The target, a response regulator from Arcobacteraceae, poses a problem of mixed chemistry. The site offers aromatic and aliphatic side chains spread across helices, strand and loops, with polar and charged groups scattered among them. A binder has to cover the greasy parts without stranding anything that would rather be in water.

The structures and binding effects described here all come from prediction, and none from a lab experiment.

Target sequence: MTLLYVEDDDITREELEYFLEKKALKLIVAKNGQEGLELFKKHNPDLVITDIQMPVMDGIQMIKAIKEINPQVQTVIVTTFSDVEYLFEAIKLNISNYLTKPLNLYALNETLFSVSKNIFLEKENKEIFNTLKQYKDVVDERSIVSKDGIITYINEPFEKISGYKKDELLGKSHNIISHPNIDKNIFKDM

The starting design, a helical minibinder of 64 residues: SSMKEKLSPFVKVMAKSHPDLYELYLEQKDKRSSKEVFEILRKKLHEKDGKDTFNILKEAVKQL

Here is the predicted structure of the unmutated complex.
């Protein structure tokens, strides 16, 4: 997991950086929202942890720009009681969670664990989806149907997916299978 | 939008599951600013369940 941490206060940044180094595979640190945005473009981190009130570019402005680049990036806001008005704007931007200052390291750990789990699951789902799409693109599930609705051609991938052999389908009405991309429930009792 | 406009949908969503906190809202709404009332309710809700607070806030934002 690549983590971008953005904090303008030197003492706070150094202290939390020490803790975060143990939790991330790669930790990237920025001192303000503009630097955070530049480093985001360069490294494409999986998670952004940021304060709201910062010089040059505040955390809300930075998150807006980051979400335009990658709407799916996980974002955690660290905020004070006085930042309530910014919290609503952040939630409209689909933040992943927020934490209040002063930070409770137990709450931070729980949030990092939950967000890391979501990042891992999202990456796995994307890989599974791309693998299934590759199989669909490679498996040419075709049948050719005449004007009369009679099946005139079937390839081997279609036989495997449909559960029918060529001899069972060629010369038959396509109504026996309805449509090759319909749920396998249709093939159940034929 | 004002804090008053943001408070209304938060209270509406919160009241569905936390009628005791709705009673607290009614008690405080005329004594304090909308910002102060929001923070009182948010803190009390967070003490009960921090994850529910975040979900209630997310649902409330959909009303805006």

Initially, the binder's helix 4 lies against the target's Phe88, Ile91 and Tyr98, while helices 1 and 3 meet the region around Val84. Each round mutates the best design so far, called the parent, and is judged against it.

## Round 1: G50R

The binder's Gly50, in helix 4, has no lasting contact with the target. As far as predicted binding goes, G50R is beneficial, and it joins the parent.

Arg50 forms a salt bridge with the target's Glu110. Helix 3 adjusts too: the binder's Arg42 gains hydrogen bonds to the target backbone at Thr80 and Phe81, and its Glu39 trades Phe81 and Val84 for Ser82. The gain could come from these contacts, or from replacing a flexible glycine in a helix.

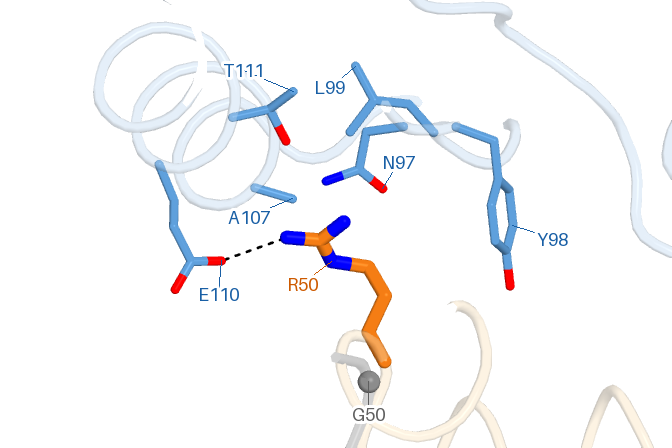
G50R near the target's Ala107 and Glu110, with the old residue in gray, the new one in orange and target residues in blue. The close-ups each come from a single predicted structure, whose polar contacts are dashed; a bond that most other predictions lack is treated as absent in the text.

## Round 2: K35Q

Lys35, in the binder's helix 3, only grazes the target's Ser82. K35Q is expected to lower affinity sharply, so the parent stands.

The variant has no reliably predicted placement on the target. So faint a contact does not explain this, though the lost positive charge may matter near the target's acidic Asp83 and Glu85.

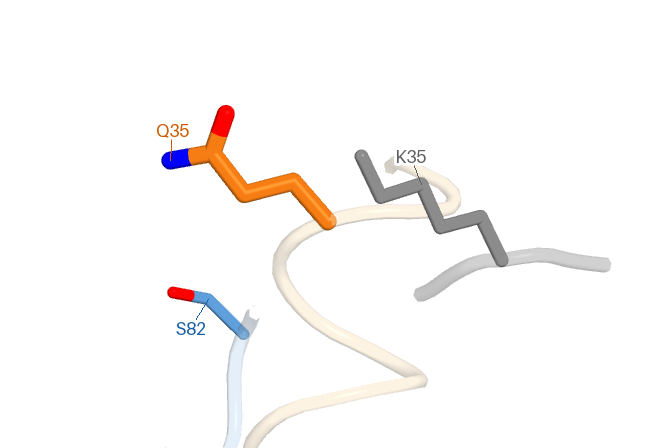
K35Q overlaid on the parent's pose, beside the target's Ser82.

## Round 3: K43R

The binder's Lys43, also in helix 3, rests against the target's Phe81. In this binder, K43R does not appreciably alter predicted binding, and it is not kept.

Arginine meets the same ring. Both residues have a long hydrocarbon stem and a positive tip, which probably makes them interchangeable here.

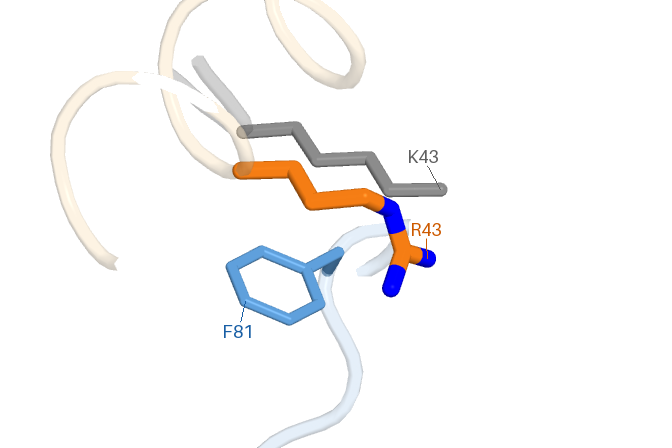
K43R next to the target's Phe81.

## Round 4: L57K

From helix 4, the binder's Leu57 nestles among the target's Leu87, Phe88, Ile91 and Tyr98. For modelled binding, L57K is severely detrimental, and the leucine stays.

No dependable complex emerges. Lysine would probably have to give up the water around its charge to enter this hydrophobic patch, with no acidic partner to compensate.

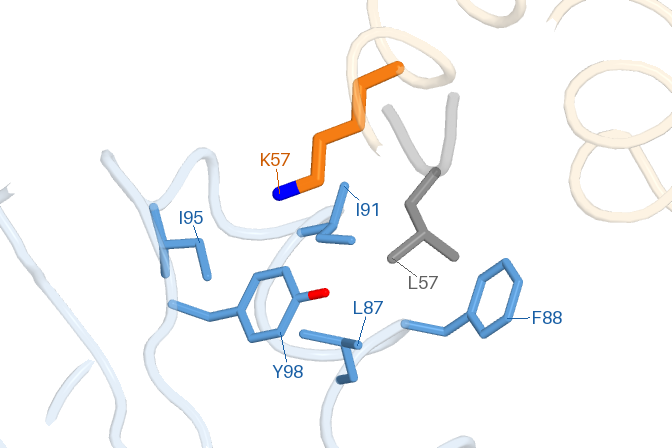
L57K overlaid on the parent's pose, among the target's Leu87, Phe88, Ile91 and Tyr98.

## Round 5: H46K

His46, in the binder's helix 3, leans on the target's Phe81. H46K is expected to weaken affinity greatly, and it is dropped.

The prediction cannot settle on how the chains fit together. A compact ring may suit this aromatic neighbor better than a flexible, charged chain, especially with the target's own Lys101 nearby.

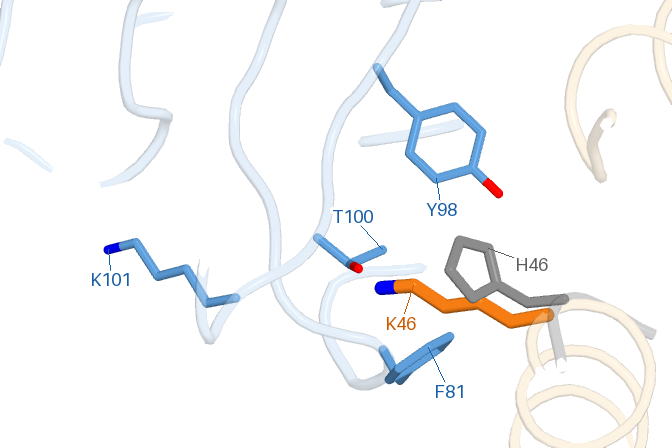
H46K overlaid on the parent's pose, with the target's Phe81, Tyr98, Thr100 and Lys101.

## Round 6: F54M

The binder's Phe54, in helix 4, spans the target's Ile91 and the stretch from Ile95 through Ser96 and Asn97 to Tyr98. In this binder, F54M reduces predicted binding drastically, so Phe54 remains.

The variant's position on the target is uncertain. Methionine is still hydrophobic, which suggests that greasiness is not enough and that this surface needs the broad, rigid face of a ring.

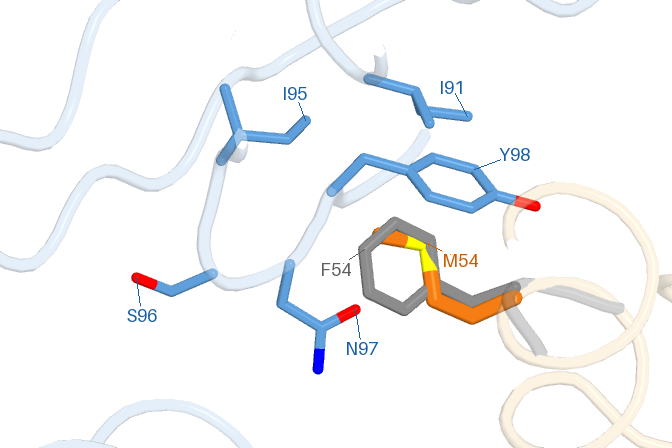
F54M overlaid on the parent's pose, facing the target's Ile91 and Ile95 through Tyr98.

## Round 7: K58E

Lys58, in the binder's helix 4, just brushes the target's Ile91. As far as computed binding goes, K58E is highly detrimental, and it is discarded.

Again there is no trustworthy pose, and the small original contact cannot account for that. Reversing the charge might disfavor approach to an acid-rich target, or upset charge pairing within the binder.

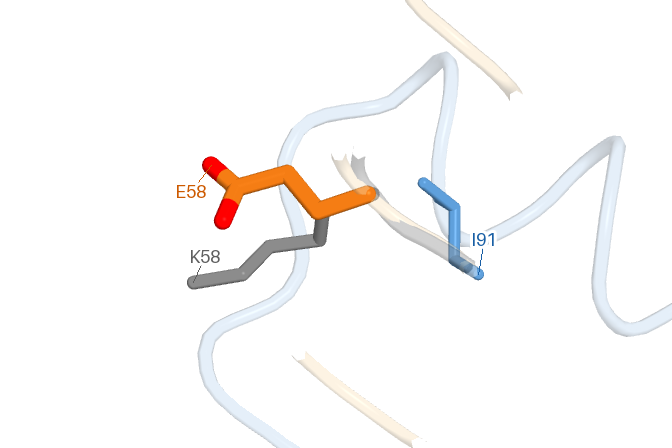
K58E overlaid on the parent's pose, beside the target's Ile91.

## Round 8: R42H

The binder's Arg42, in helix 3, hydrogen bonds to the target backbone at Thr80 and Phe81 and lies against Phe81 and Leu87. R42H is expected to raise affinity substantially. The parent now carries G50R/R42H.

His42 gives up the backbone bonds and Leu87, but touches both Phe81 and Tyr98 and hydrogen bonds to the tyrosine. The binder's His46 now reaches Tyr98 too, and its Glu39 regains Phe81. A short, polar ring likely fits between these aromatics better than arginine, letting helix 3 seat more snugly.

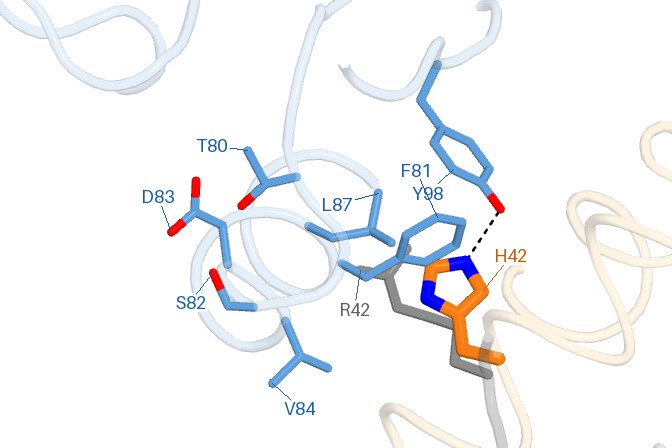
R42H with the target's Thr80, Phe81, Leu87 and Tyr98.

## Round 9: K43R

This mutation returns with histidine now next door, and the binder's Lys43 still touching the target's Phe81. In this binder, K43R leaves predicted binding essentially unchanged, and lysine is retained.

Arg43 keeps the Phe81 contact. With the same result in both parents, the shape of the charged tip seems unimportant.

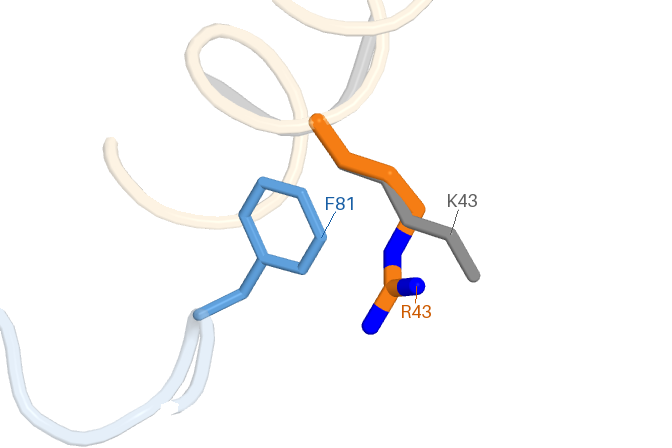
K43R beside the target's Phe81.

## Round 10: S17T

Ser17, in the binder's helix 1, sits away from the interface. For predicted binding, S17T is neutral, and the parent is unchanged.

Thr17 is equally out of reach, so its extra methyl group probably has little to affect. The binder's Lys35 picks up a hydrogen bond to the backbone of the target's Ser82, with no evident benefit.

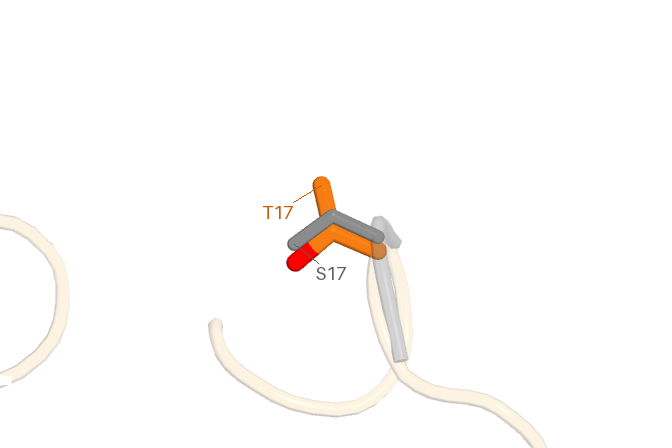
S17T, with no target residue near enough to show.

## Round 11: R50P

The binder's Arg50 touches the target's Ala107 and pairs with Glu110. R50P is expected to leave affinity about intact, and Arg50 stays in the parent.

Pro50 has no persistent target contact, so the salt bridge appears dispensable, at least with His42 present. Proline is often tolerated at the start of a helix, and both it and arginine restrict the backbone more than glycine does. That may explain round 1 better than the charge pair.

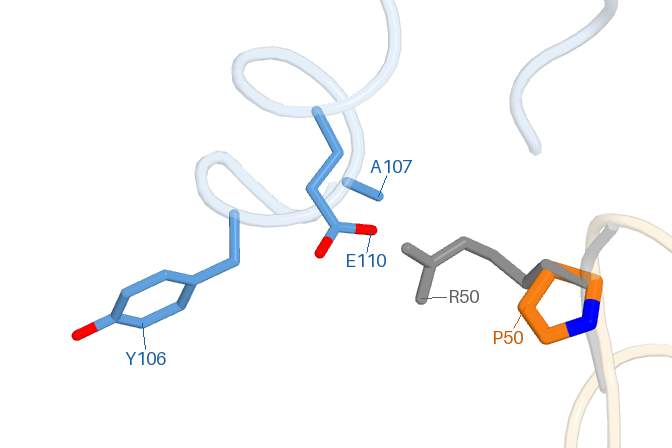
R50P near the target's Tyr106, Ala107 and Glu110.

## Round 12: K48R

Lys48, late in the binder's helix 3, does not engage the target. In this binder, K48R makes little difference to modelled binding, and it is set aside.

Arg48 preserves the charge and also stays clear of the target, which likely explains the tolerance. The bond from the binder's Lys35 to the target's Ser82 backbone reappears, again without a payoff.

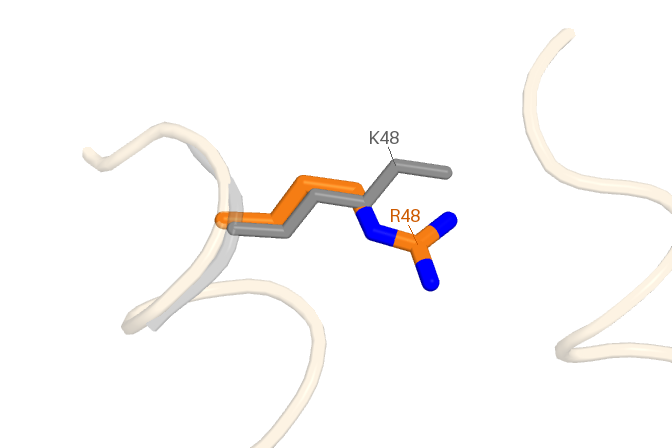
K48R, with no target residue within drawing range.

## Round 13: S8A

The binder's Ser8, in helix 1, has no regular partner on the target. As far as predicted binding goes, S8A is neutral, and it is not carried forward.

Ala8 adds no contact. Alanine generally favors helices, but any such benefit seems too small to register here.

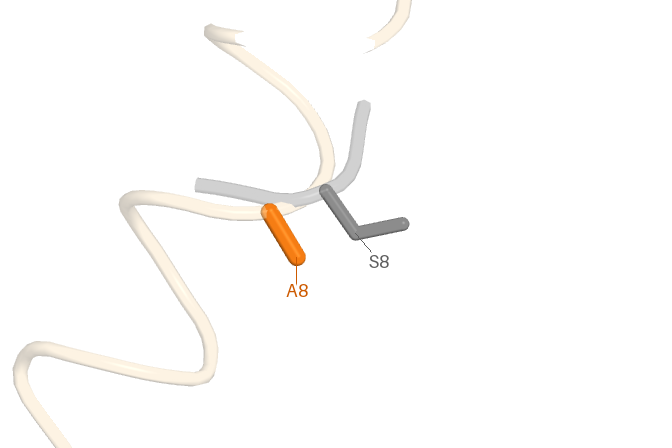
S8A, with no target residue close by.

## Round 14: F54Q

The binder's Phe54 still covers the target's Ile91 and Ile95 through Tyr98. F54Q is expected to lower affinity steeply, so the phenylalanine is kept.

Gln54 touches only Tyr98, hydrogen bonding to its backbone, while the binder's Leu57 gains a contact with the target's Leu87. These apparently cannot repay the lost coverage. Methionine and glutamine differ in polarity, yet both fare badly, which points to the ring's size and shape.

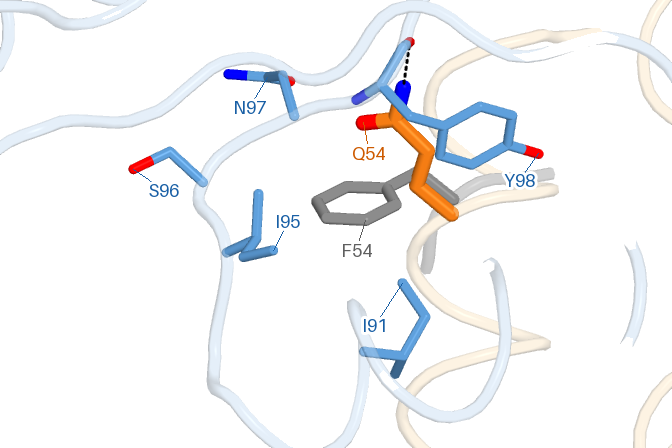
F54Q facing the target's Ile91, Ile95, Ser96, Asn97 and Tyr98.

## Round 15: L57V

In the current parent, the binder's Leu57 contacts the target's Phe88, Ile91 and Tyr98. In this binder, L57V reduces predicted binding, and it is not adopted.

Val57 touches Leu87 and Ile91 but loses both aromatics. It is probably too short to fill the space, and less suited to a helix. Taken with the heavier penalty for lysine, this suggests that the position needs both hydrophobicity and reach.

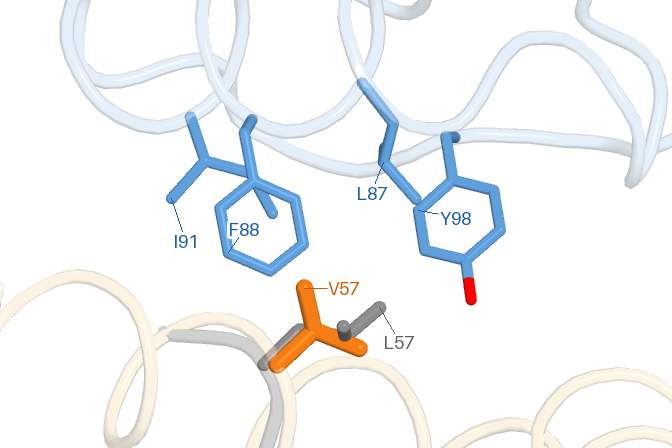
L57V among the target's Leu87, Phe88, Ile91 and Tyr98.

## Round 16: E39K

Glu39, in the binder's helix 3, lies along the target's Phe81 and Ser82. For computed binding, E39K is neutral, and the parent keeps its glutamate.

Lys39 holds on to Phe81 and hydrogen bonds to Ser82, while the binder's Lys35 forms a salt bridge with the target's Glu85. Since either charge serves, the side chain's stem probably matters more than its tip.

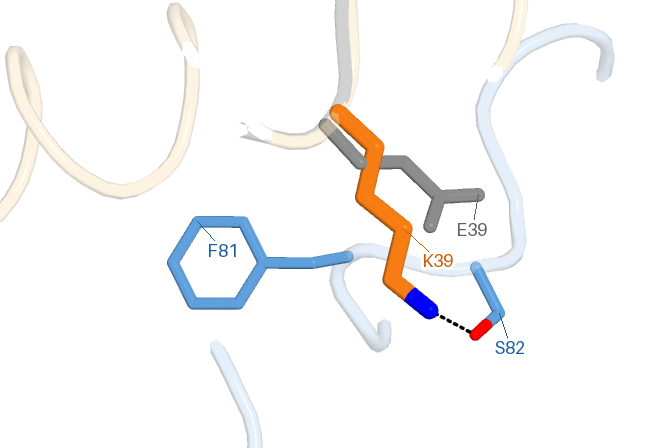
E39K alongside the target's Phe81 and Ser82.

## Round 17: P9A

The binder's Pro9 lies in helix 1, without a sustained target contact. P9A is expected to raise affinity, and it is added to the parent.

Ala9 does not contact the target either. However, the binder's Lys6 gains a salt bridge with the target's Glu85, and its Lys35 bonds to the Ser82 backbone. That last bond also appeared in neutral rounds, so the likelier explanation is that removing proline regularizes helix 1 and positions Lys6 better.

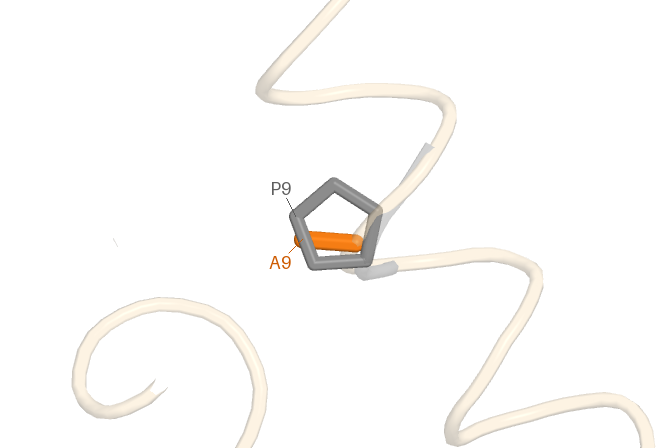
P9A, with no target residue near enough to draw.

## Round 18: K6P

The binder's Lys6, in helix 1, pairs with the target's Glu85 and rests on Phe88. In this binder, K6P reduces predicted binding, so Lys6 stays.

Pro6 keeps Phe88 but loses the salt bridge. The target's Glu85 instead touches the binder's Met3 and pairs with its Lys35, which apparently does not compensate. Proline may also distort the helix, and this round cannot separate that from the lost charge.

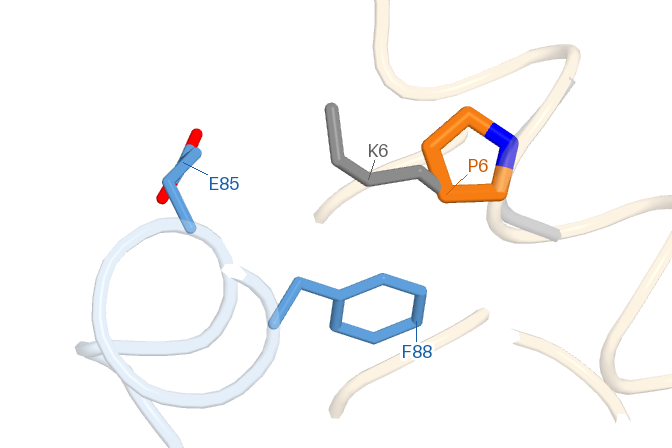
K6P beside the target's Glu85 and Phe88.

## What this target wants

The best design carries P9A/R42H/G50R. It is predicted to bind far better than the starting design, with a confidently modelled interface.

Its sequence: SSMKEKLSAFVKVMAKSHPDLYELYLEQKDKRSSKEVFEILHKKLHEKDRKDTFNILKEAVKQL

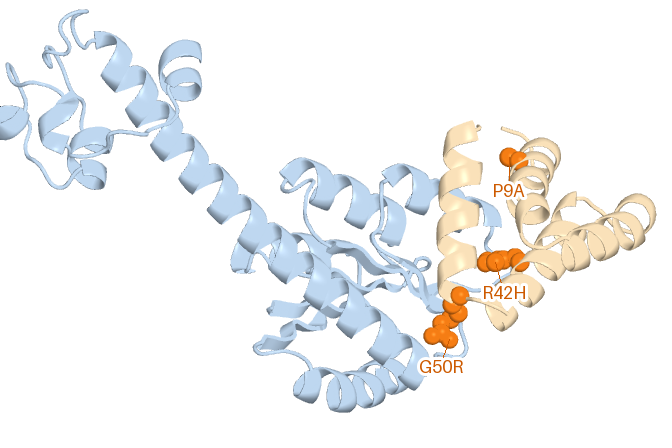
The final complex, with the target in pale blue, the binder in pale orange and the side chains that differ from the start as orange spheres.

The predictions favor a well-filled hydrophobic center. Binder position 54 wants a broad ring like phenylalanine over the target's Ile91 and Ile95 through Tyr98. Position 57 wants leucine's reach toward Phe88, Ile91 and Tyr98. The binder's Met3, Phe38, Val61 and Leu64 extend the cover over the target's Val84 and Phe88, though they were never varied.

Against the target's Phe81 and Tyr98, the predictions favor compact polar rings, with histidine at binder positions 42 and 46. Around the rim they favor keeping lysine at 6, opposite the target's Glu85, and at 35 and 58, where the reasons are less clear. Position 39 accepts either charge and 43 either lysine or arginine, while 50 does better with arginine than glycine but seems not to need its salt bridge.

The modelled results argue against burying a charge or shortening the side chain at 57, swapping the rings at 46 or 54 for flexible chains, putting an acid at 58, and placing proline at 6 or 9 in helix 1.